Engineer: How does a small helical protein hold on to a surface that mixes exposed aromatic rings with charged and polar groups? Covering the rings frees water, but any polar group buried along the way needs a new partner. That is the problem at this site on a DUF1697 domain-containing protein from Fundicoccus ignavus.

The target sequence is MGYILLLRAINVGGRNRVVMAELKQQLADLGFTQVISYINSGNLIFNSTLDRHQTRHTIQNMFQDFYDFELPFALISVTDFRQEYENLPDWWFLDNFYRQNILFFLPAYFDTKPFELMEPAGERIHFGNLAVYWAVLDEMTYKRSSYVKITGDAFYKQVTIRNLNTLKKLYELSENY

The starting design, a 77-residue minibinder, is SRRDDDSDDSADDEALVKVILKIFGRLYEKYIGNNAALFFAAYNAFRRYLRENGLSGLSQRRLARLMVKAFKEFQAQ

Structure prediction before any mutation:
């Protein structure tokens, strides 16, 4: 069964160093196969014989064994990822946005307050099962958006952010899983 | 406008919370270990329920309140 692994905040500012070649080998040593990575922000695809929950637990234990810093991650089945991608609203794929972000949910902790406080002021938002898909057409809308009002350190720890180009690449690469 | 929408809808809110609780129970196993994914998968399923039952007129504020109330109740189990 294919899985997408999305790491948060690795290889930034000389901290939380994760070498992709070493990570791929560590995943292979766990018995995962067809392990590939895309760019150094930590996007990986692989096959596992385990279900999602067991695969997540196995990876989390390995991270605790090999890394002395916290390594938050999202783990998404290729089936669920492709289904969500294929059901995204047409407006998401327009290329006229000033800002466009995908906020993939991290496990373990979920604070409902950003959801309760989100009152769109011209931004477009789609709540997927796996991520929030957010976009604004111009800078004035961005500055007035609920996104700017609710984003802080606590919120950023609940998500890992990607752009449309990465999403499209993961969709393309996941076809072989 | 000076509407008291929240107080006017409280009996219906309890029924809707029960629907959301059933949805959480149905989705729980799939999303073990990812509370955000569970929450938003349930949110999307509940929106589908509302459309299918002619209840798609709920405000985003009321919808968020119902989801959060049901989520807290589900986690207390």
């Amino acid at each position: 069964m294919g899985y997408i692994l999305l790491l948060r905040a690795i290889n930034v500012g000389g901290r939380n160093r994760v070498v992709m070649a070493e990570l791929k080998q560590q995943l292979a040593d766990l018995g995962f196969t067809q392990v590939i990575s895309y760019i150094n922000s930590g996007n990986l695809i692989f096959n596992s014989t385990l279900d999602r929950h067991q695969t997540r637990h196995t990876i989390q234990n390995m991270f605790q064994d090999f890394y002395d810093f916290e390594l938050p991650f999202a783990l998404i089945s290729v089936t669920d990822f492709r289904q969500e991608y294929e059901n995204l609203p047409d407006w998401w794929f327009l290329d006229n946005f000033y800002r466009q972000n995908i906020l993939f949910f991290l496990p373990a902790y979920f604070d409902t307050k950003p959801f309760e406080l989100m009152e769109p002021a011209g931004e477009r938002i789609h709540f997927g099962n796996l991520a929030v898909y957010w976009a604004v057409l111009d800078e004035m809308t961005y500055k007035r958006s609920s996104y700017v009002k609710i984003t802080g350190d606590a919120f950023y720890k609940q998500v890992t952010i990607r752009n449309l180009n990465t999403l499209k690449k993961l969709y393309e690469l996941s076809e072989n899983y | 406008s000076r509407r008291d929408d929240d107080s006017d809808d409280s009996a219906d809110d309890e029924a809707l919370v029960k629907v959301i609780l059933k949805i959480f129970g149905r989705l729980y196993e799939k999303y073990i270990g990812n509370n955000a994914a569970l929450f938003f998968a349930a949110y999307n399923a509940f929106r589908r329920y509302l459309r299918e039952n002619g209840l798609s007129g709920l405000s985003q504020r009321r919808l968020a309140r119902l989801m959060v109330k049901a989520f807290k109740e589900f986690q207390a189990q």

Analyst: Every structure and every verdict on binding here comes from computation, not from experiment. In the starting model, the binder's second and third helices cover the target's Phe105, Phe110, Phe115 and Phe127. The end of the first helix and the following loop lie near the target's Arg52, His53 and Asp80.

Engineer: The first trial is I32D, in that loop. The binder's Ile32 rests against the target's His53, and its backbone hydrogen-bonds to Arg52. What does an aspartate do there?

Analyst: The design ranks about level with the start, which remains the current lead. Asp32 only grazes His53 and loses the bond to Arg52, while the binder's Asn34 gains a hydrogen bond to the backbone of the target's Phe105. The loss and gain may offset each other.

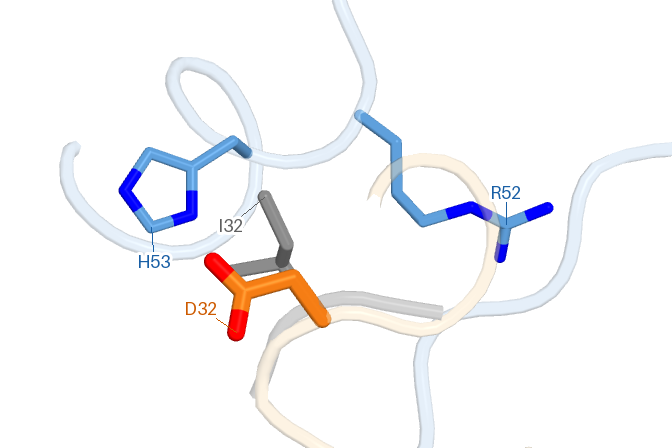
I32D beside the target's Arg52 and His53, with the old side chain in gray, the new one in orange and target residues in blue. These views use one predicted model apiece and draw its polar contacts as dashes; only those that persist from model to model count as bonds in the text.

Engineer: Next is A37G/Y43H, both in the second helix. Ala37 brushes the target's Phe105 and Asn129, and Tyr43 lies against Phe115 and Phe127.

Analyst: That is a much poorer predicted binder. Gly37 keeps only a faint contact with Asn129, though His43 still meets both rings. Glycine may loosen the helix, and histidine offers a smaller, more polar face than tyrosine, but the two effects cannot be separated.

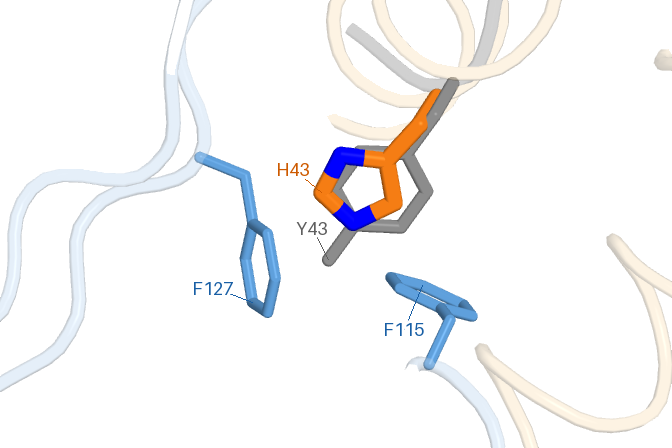
Y43H with the target's Phe115 and Phe127.

Engineer: What about N44D? Asn44, on the same helix, hydrogen-bonds to the target's Asn129 and to the backbone of Phe127.

Analyst: Predicted affinity decreases sharply, and the binder no longer has a reliable modelled placement. Aspartate has nearly the shape of asparagine, but it carries a charge and cannot donate a hydrogen bond. The site probably needs the amide's donor.

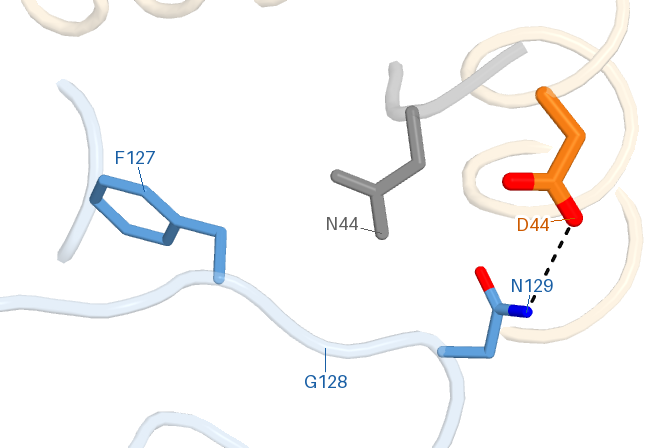
N44D near the target's Phe127, Gly128 and Asn129.

Engineer: On the third helix, Val68 sits against the target's Thr112 and Glu116. How does V68I fare?

Analyst: It comes out behind in the prediction. Ile68 touches the same residues, so the contacts do not explain the drop. Perhaps the extra methyl group crowds a space that valine already fills.

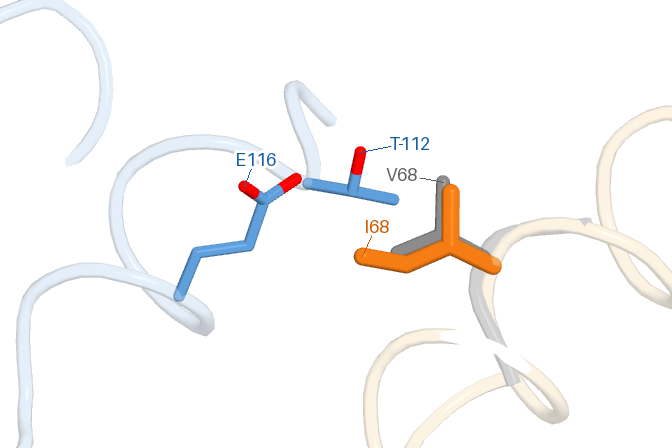
V68I against the target's Thr112 and Glu116.

Engineer: Back on the second helix, Phe40 nestles among the target's Phe105, Phe110, Phe115 and Phe127. The mutation is F40L.

Analyst: The variant ranks far lower, and its position on the target becomes uncertain. Leucine is still hydrophobic, but it is smaller and has no flat ring. It likely cannot reach across the aromatic cluster as phenylalanine does.

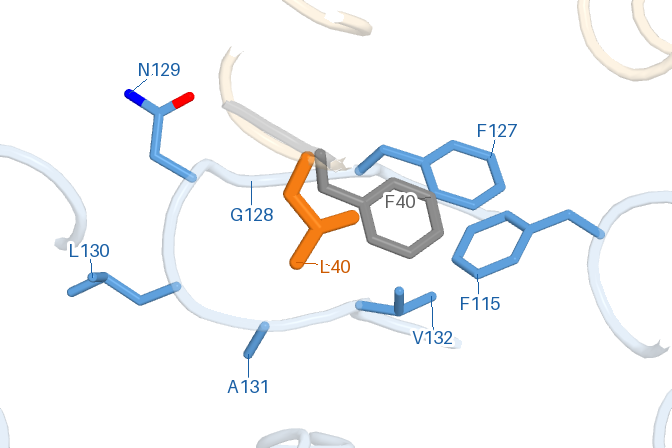
F40L with the target's Phe115, Val132 and the stretch from Phe127 between them and the binder's mutated site.

Engineer: Its neighbor Phe39 contacts the target's Phe110, Thr112 and Phe115. What happens with F39E?

Analyst: It is greatly inferior by the score, with no dependable docked arrangement. A carboxylate here would have to shed water beside nonpolar rings, with no obvious positive partner. That cost, together with the loss of the binder's ring, is a plausible cause.

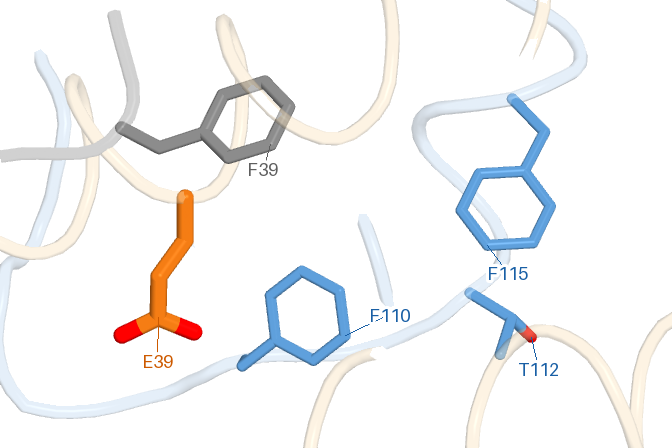
F39E facing the target's Phe110, Thr112 and Phe115.

Engineer: Then Q60I, on the third helix, where Gln60 makes only a glancing contact with the target's Phe115.

Analyst: Predicted affinity decreases. Ile60 finds no consistent contact with the target, so its hydrophobic surface seems to go unused. The contact lost is too light to explain the result with any certainty.

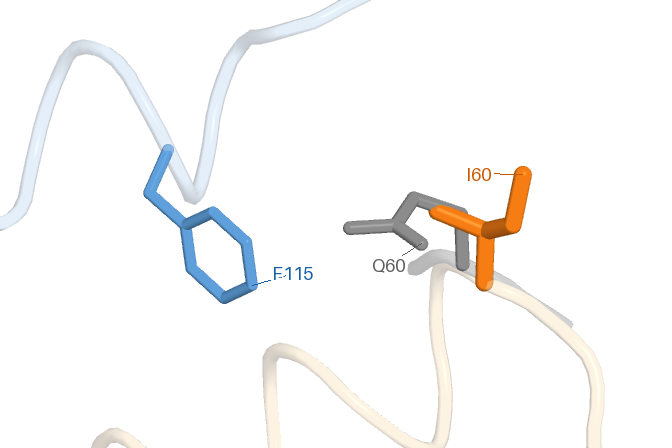
Q60I near the target's Phe115.

Engineer: The next trial pairs two mutations, F39I/A41S. Phe39 again starts against Phe110, Thr112 and Phe115, while Ala41, also in the second helix, leans on the target's Asn129.

Analyst: The pair falls far behind in the prediction, and the complex is too uncertain to read contacts from. Branched isoleucine may fit poorly where a ring lay, and serine adds a hydroxyl at a close contact. Either mutation could be responsible.

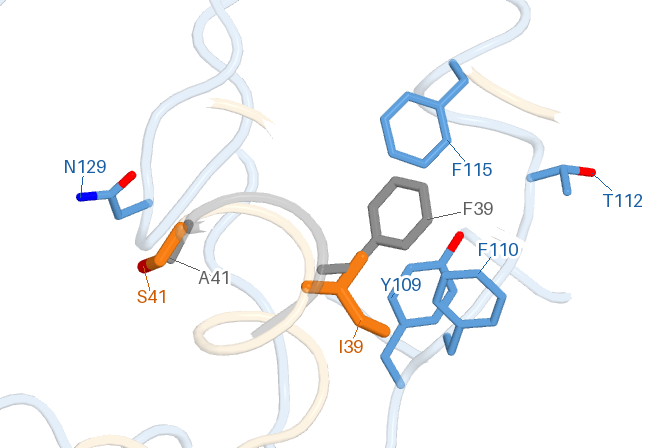
F39I/A41S with the target's Tyr109, Phe110, Thr112, Phe115 and Asn129.

Engineer: And Y31E/F39L? The binder's Tyr31, in the loop, lightly touches the target's Arg52, Asn129 and Leu130, and Phe39 has the contacts I just named.

Analyst: This too is a far poorer predicted binder, with no settled placement. Y31E may contribute, so leucine cannot take the blame alone. Still, every variant lacking Phe39 does badly, whether the replacement is charged or hydrophobic, which suggests that the ring matters.

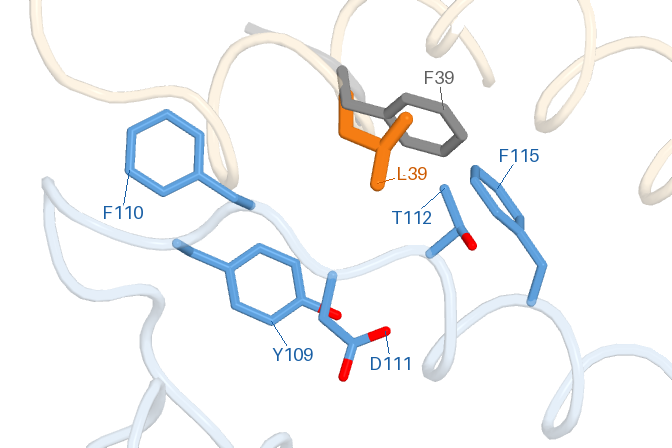
F39L beside the target's Tyr109, Phe110, Asp111, Thr112 and Phe115.

Engineer: N44S returns to the asparagine that bonds to the target's Asn129 and the Phe127 backbone. How does serine compare?

Analyst: It ranks far lower, again without a trustworthy bound structure. Serine can donate a hydrogen bond, but it is probably too short to bridge the same partners. Taken with the aspartate result, this suggests the position needs both the reach and the bonding pattern of asparagine. The starting design is still the current lead.

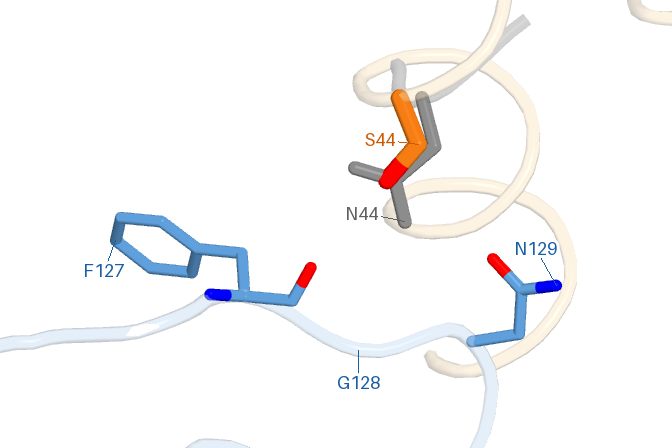
N44S near the target's Phe127, Gly128 and Asn129.

Engineer: Now A37N by itself. Ala37 has just those light contacts with the target's Phe105 and Asn129.

Analyst: Predicted affinity increases, and this design becomes the current lead. Asn37 hydrogen-bonds to the target's Arg52 and to the backbone of Asn129. The amide appears to reach polar partners along the edge of the aromatic patch that a methyl group cannot use.

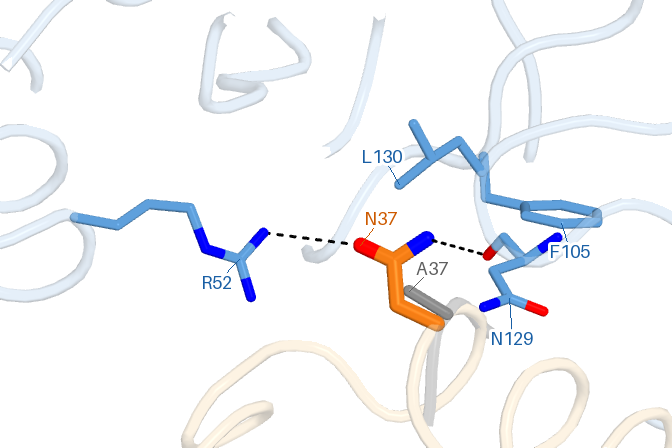
A37N among the target's Arg52, Phe105, Asn129 and Leu130.

Engineer: With Asn37 in place, the next mutation is K30D. Lys30, on the first helix, forms a salt bridge with the target's Asp80, and its backbone bonds to Arg52.

Analyst: The result is inferior to the current lead by the score. The backbone bond survives, but the salt bridge is gone. Putting a negative charge near Asp80 probably trades an attraction for a repulsion.

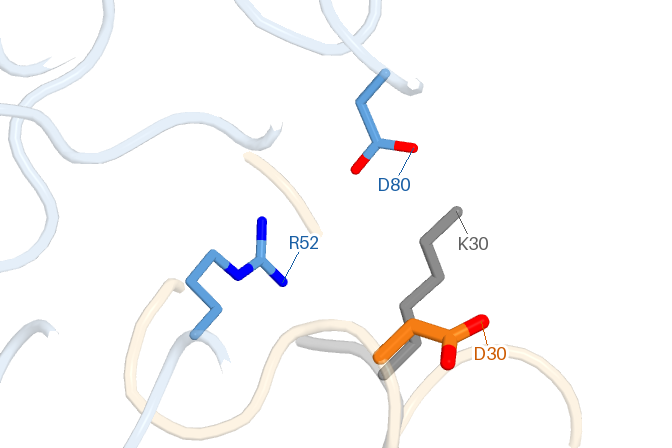
K30D with the target's Arg52 and Asp80.

Engineer: What of R61Y, on the third helix? Arg61 forms a salt bridge with the target's Glu119 in the starting model, but only skims it in the current lead.

Analyst: That variant comes out behind in the prediction. Tyr61 also just skims Glu119, so the contacts say little. Arginine's charge may help even without a steady salt bridge.

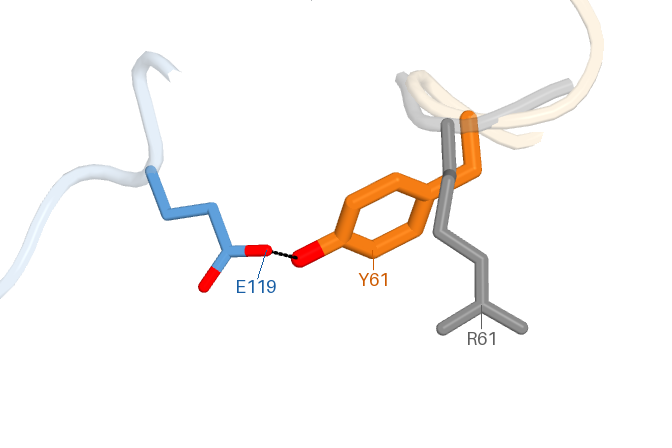
R61Y near the target's Glu119.

Engineer: And R61I, replacing that same loosely engaged arginine?

Analyst: It is a poorer predicted binder as well, with Ile61 making only marginal contact with Glu119. An aromatic and an aliphatic replacement both remove the positive charge, so a longer-range attraction to the glutamate would fit both results. That remains an inference.

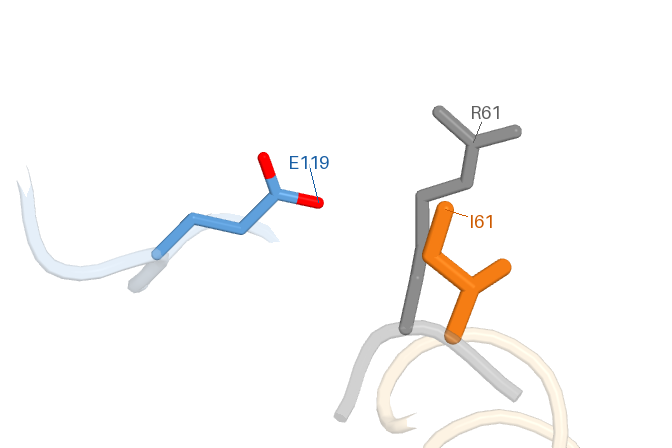
R61I near the target's Glu119.

Engineer: In the binder's loop, Gly33 just reaches the target's Pro107, and Asn34 rests on it. What does G33Q/N34E do?

Analyst: It ranks higher and takes over as the current lead, keeping Asn37. Glu34 forms salt bridges with the target's Arg52 and Arg56 and lies along Arg56, while Gln33 brushes Arg56 and Pro107. New hydrogen bonds also run from the binder's backbone, at Glu29 and Lys30 to His53 and at Ile32 to Arg56. The loop seems to settle against this basic helix. The glutamate is an appealing explanation, but neither mutation is tested alone.

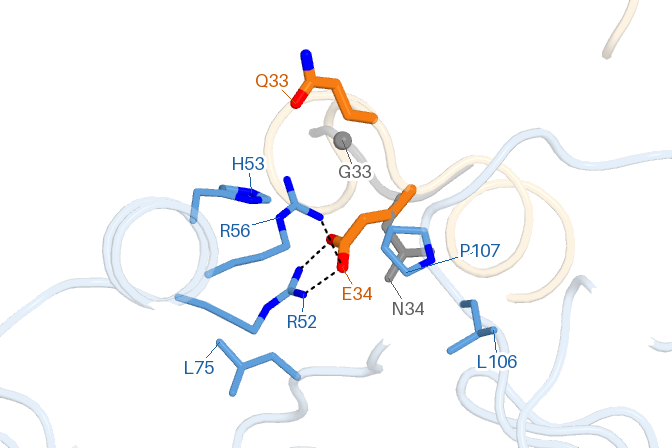
G33Q/N34E with the target's Arg52, His53, Arg56, Leu75, Leu106 and Pro107.

Engineer: Then I32E, in the same loop. Ile32 now engages the target's Arg56 through its backbone.

Analyst: Predicted affinity is essentially unchanged, so the current lead keeps its isoleucine. Glu32 makes the same backbone bond and adds no salt bridge. As with the earlier aspartate, the side chain here seems to matter little. Simply placing an acid near the arginines is apparently not enough.

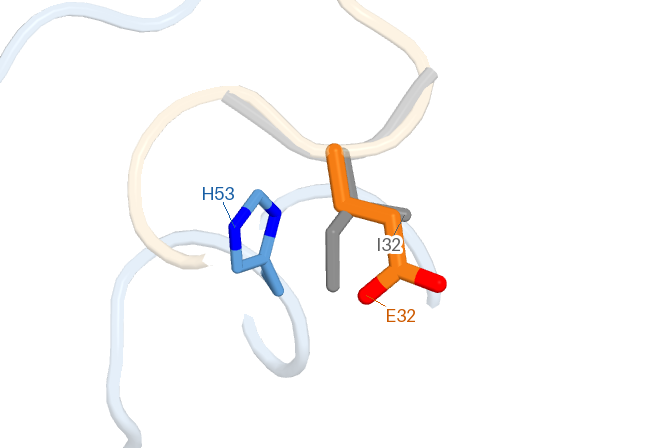
I32E beside the target's His53.

Engineer: Asn35, at the start of the second helix, lies against the target's Phe110. How does N35P fare?

Analyst: It comes out ahead in the prediction and becomes the current lead. Pro35 keeps the contact with Phe110, although a salt bridge between the binder's Arg61 and the target's Glu119, present again in the preceding lead, is lost. Proline is well suited to the first turn of a helix, where it restrains the backbone, and its ring gives Phe110 a nonpolar partner. Either property could account for the gain.

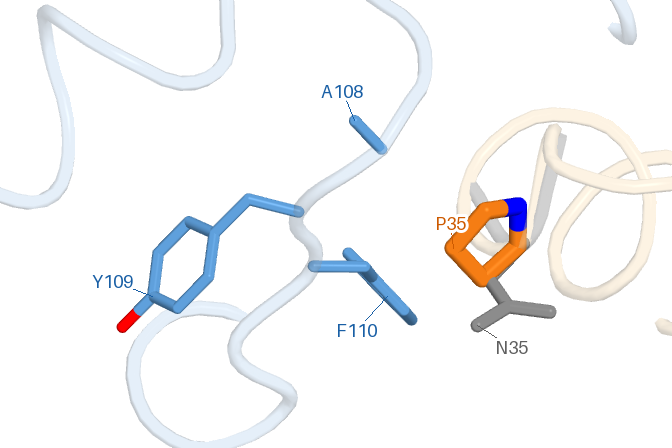
N35P with the target's Ala108, Tyr109 and Phe110.

Engineer: Which design is best overall?

Analyst: That last one, carrying G33Q/N34E/N35P/A37N. It is a far better predicted binder than the start, and its interface is modelled with confidence. Asn37 now lies against the target's Phe105 and keeps its bond to the Asn129 backbone, though no longer the one to Arg52.

Its sequence is SRRDDDSDDSADDEALVKVILKIFGRLYEKYIQEPANLFFAAYNAFRRYLRENGLSGLSQRRLARLMVKAFKEFQAQ

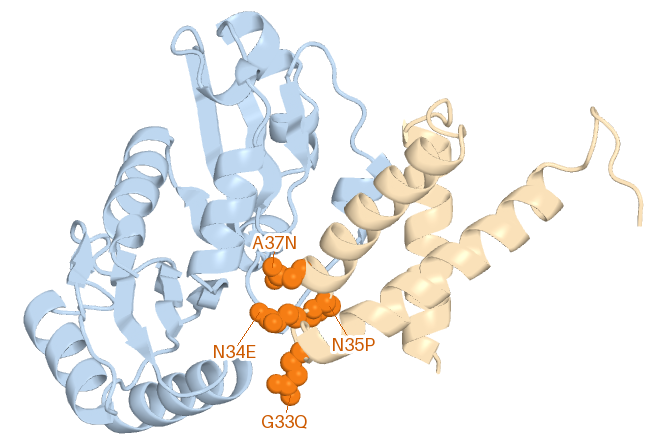
The final complex, with the target in pale blue, the binder in pale orange and the side chains that differ from the start as orange spheres.

Engineer: So what does this target want from a binder?

Analyst: The predictions favor an aromatic core, with the binder's Phe39 and Phe40 set into the target's phenylalanine cluster. Tyr43 and Phe71 flank it, along with the small Ala36, Ala41 and Ala64, though none of those is tested alone. Valine is preferred to isoleucine at 68, and proline suits the helix start at 35.

Around that core, they favor polar groups matched to specific partners: asparagines at 37 and 44 for the target's Phe127 to Asn129 stretch, Lys30 for Asp80, Arg61 near Glu119, and the Gln33 and Glu34 pair facing the target's arginines. Position 32 tolerates acids without gaining from them. The predictions argue against replacing the core rings, shortening or charging Asn44, reversing the charge at 30, and putting hydrophobic side chains at 60 or 61.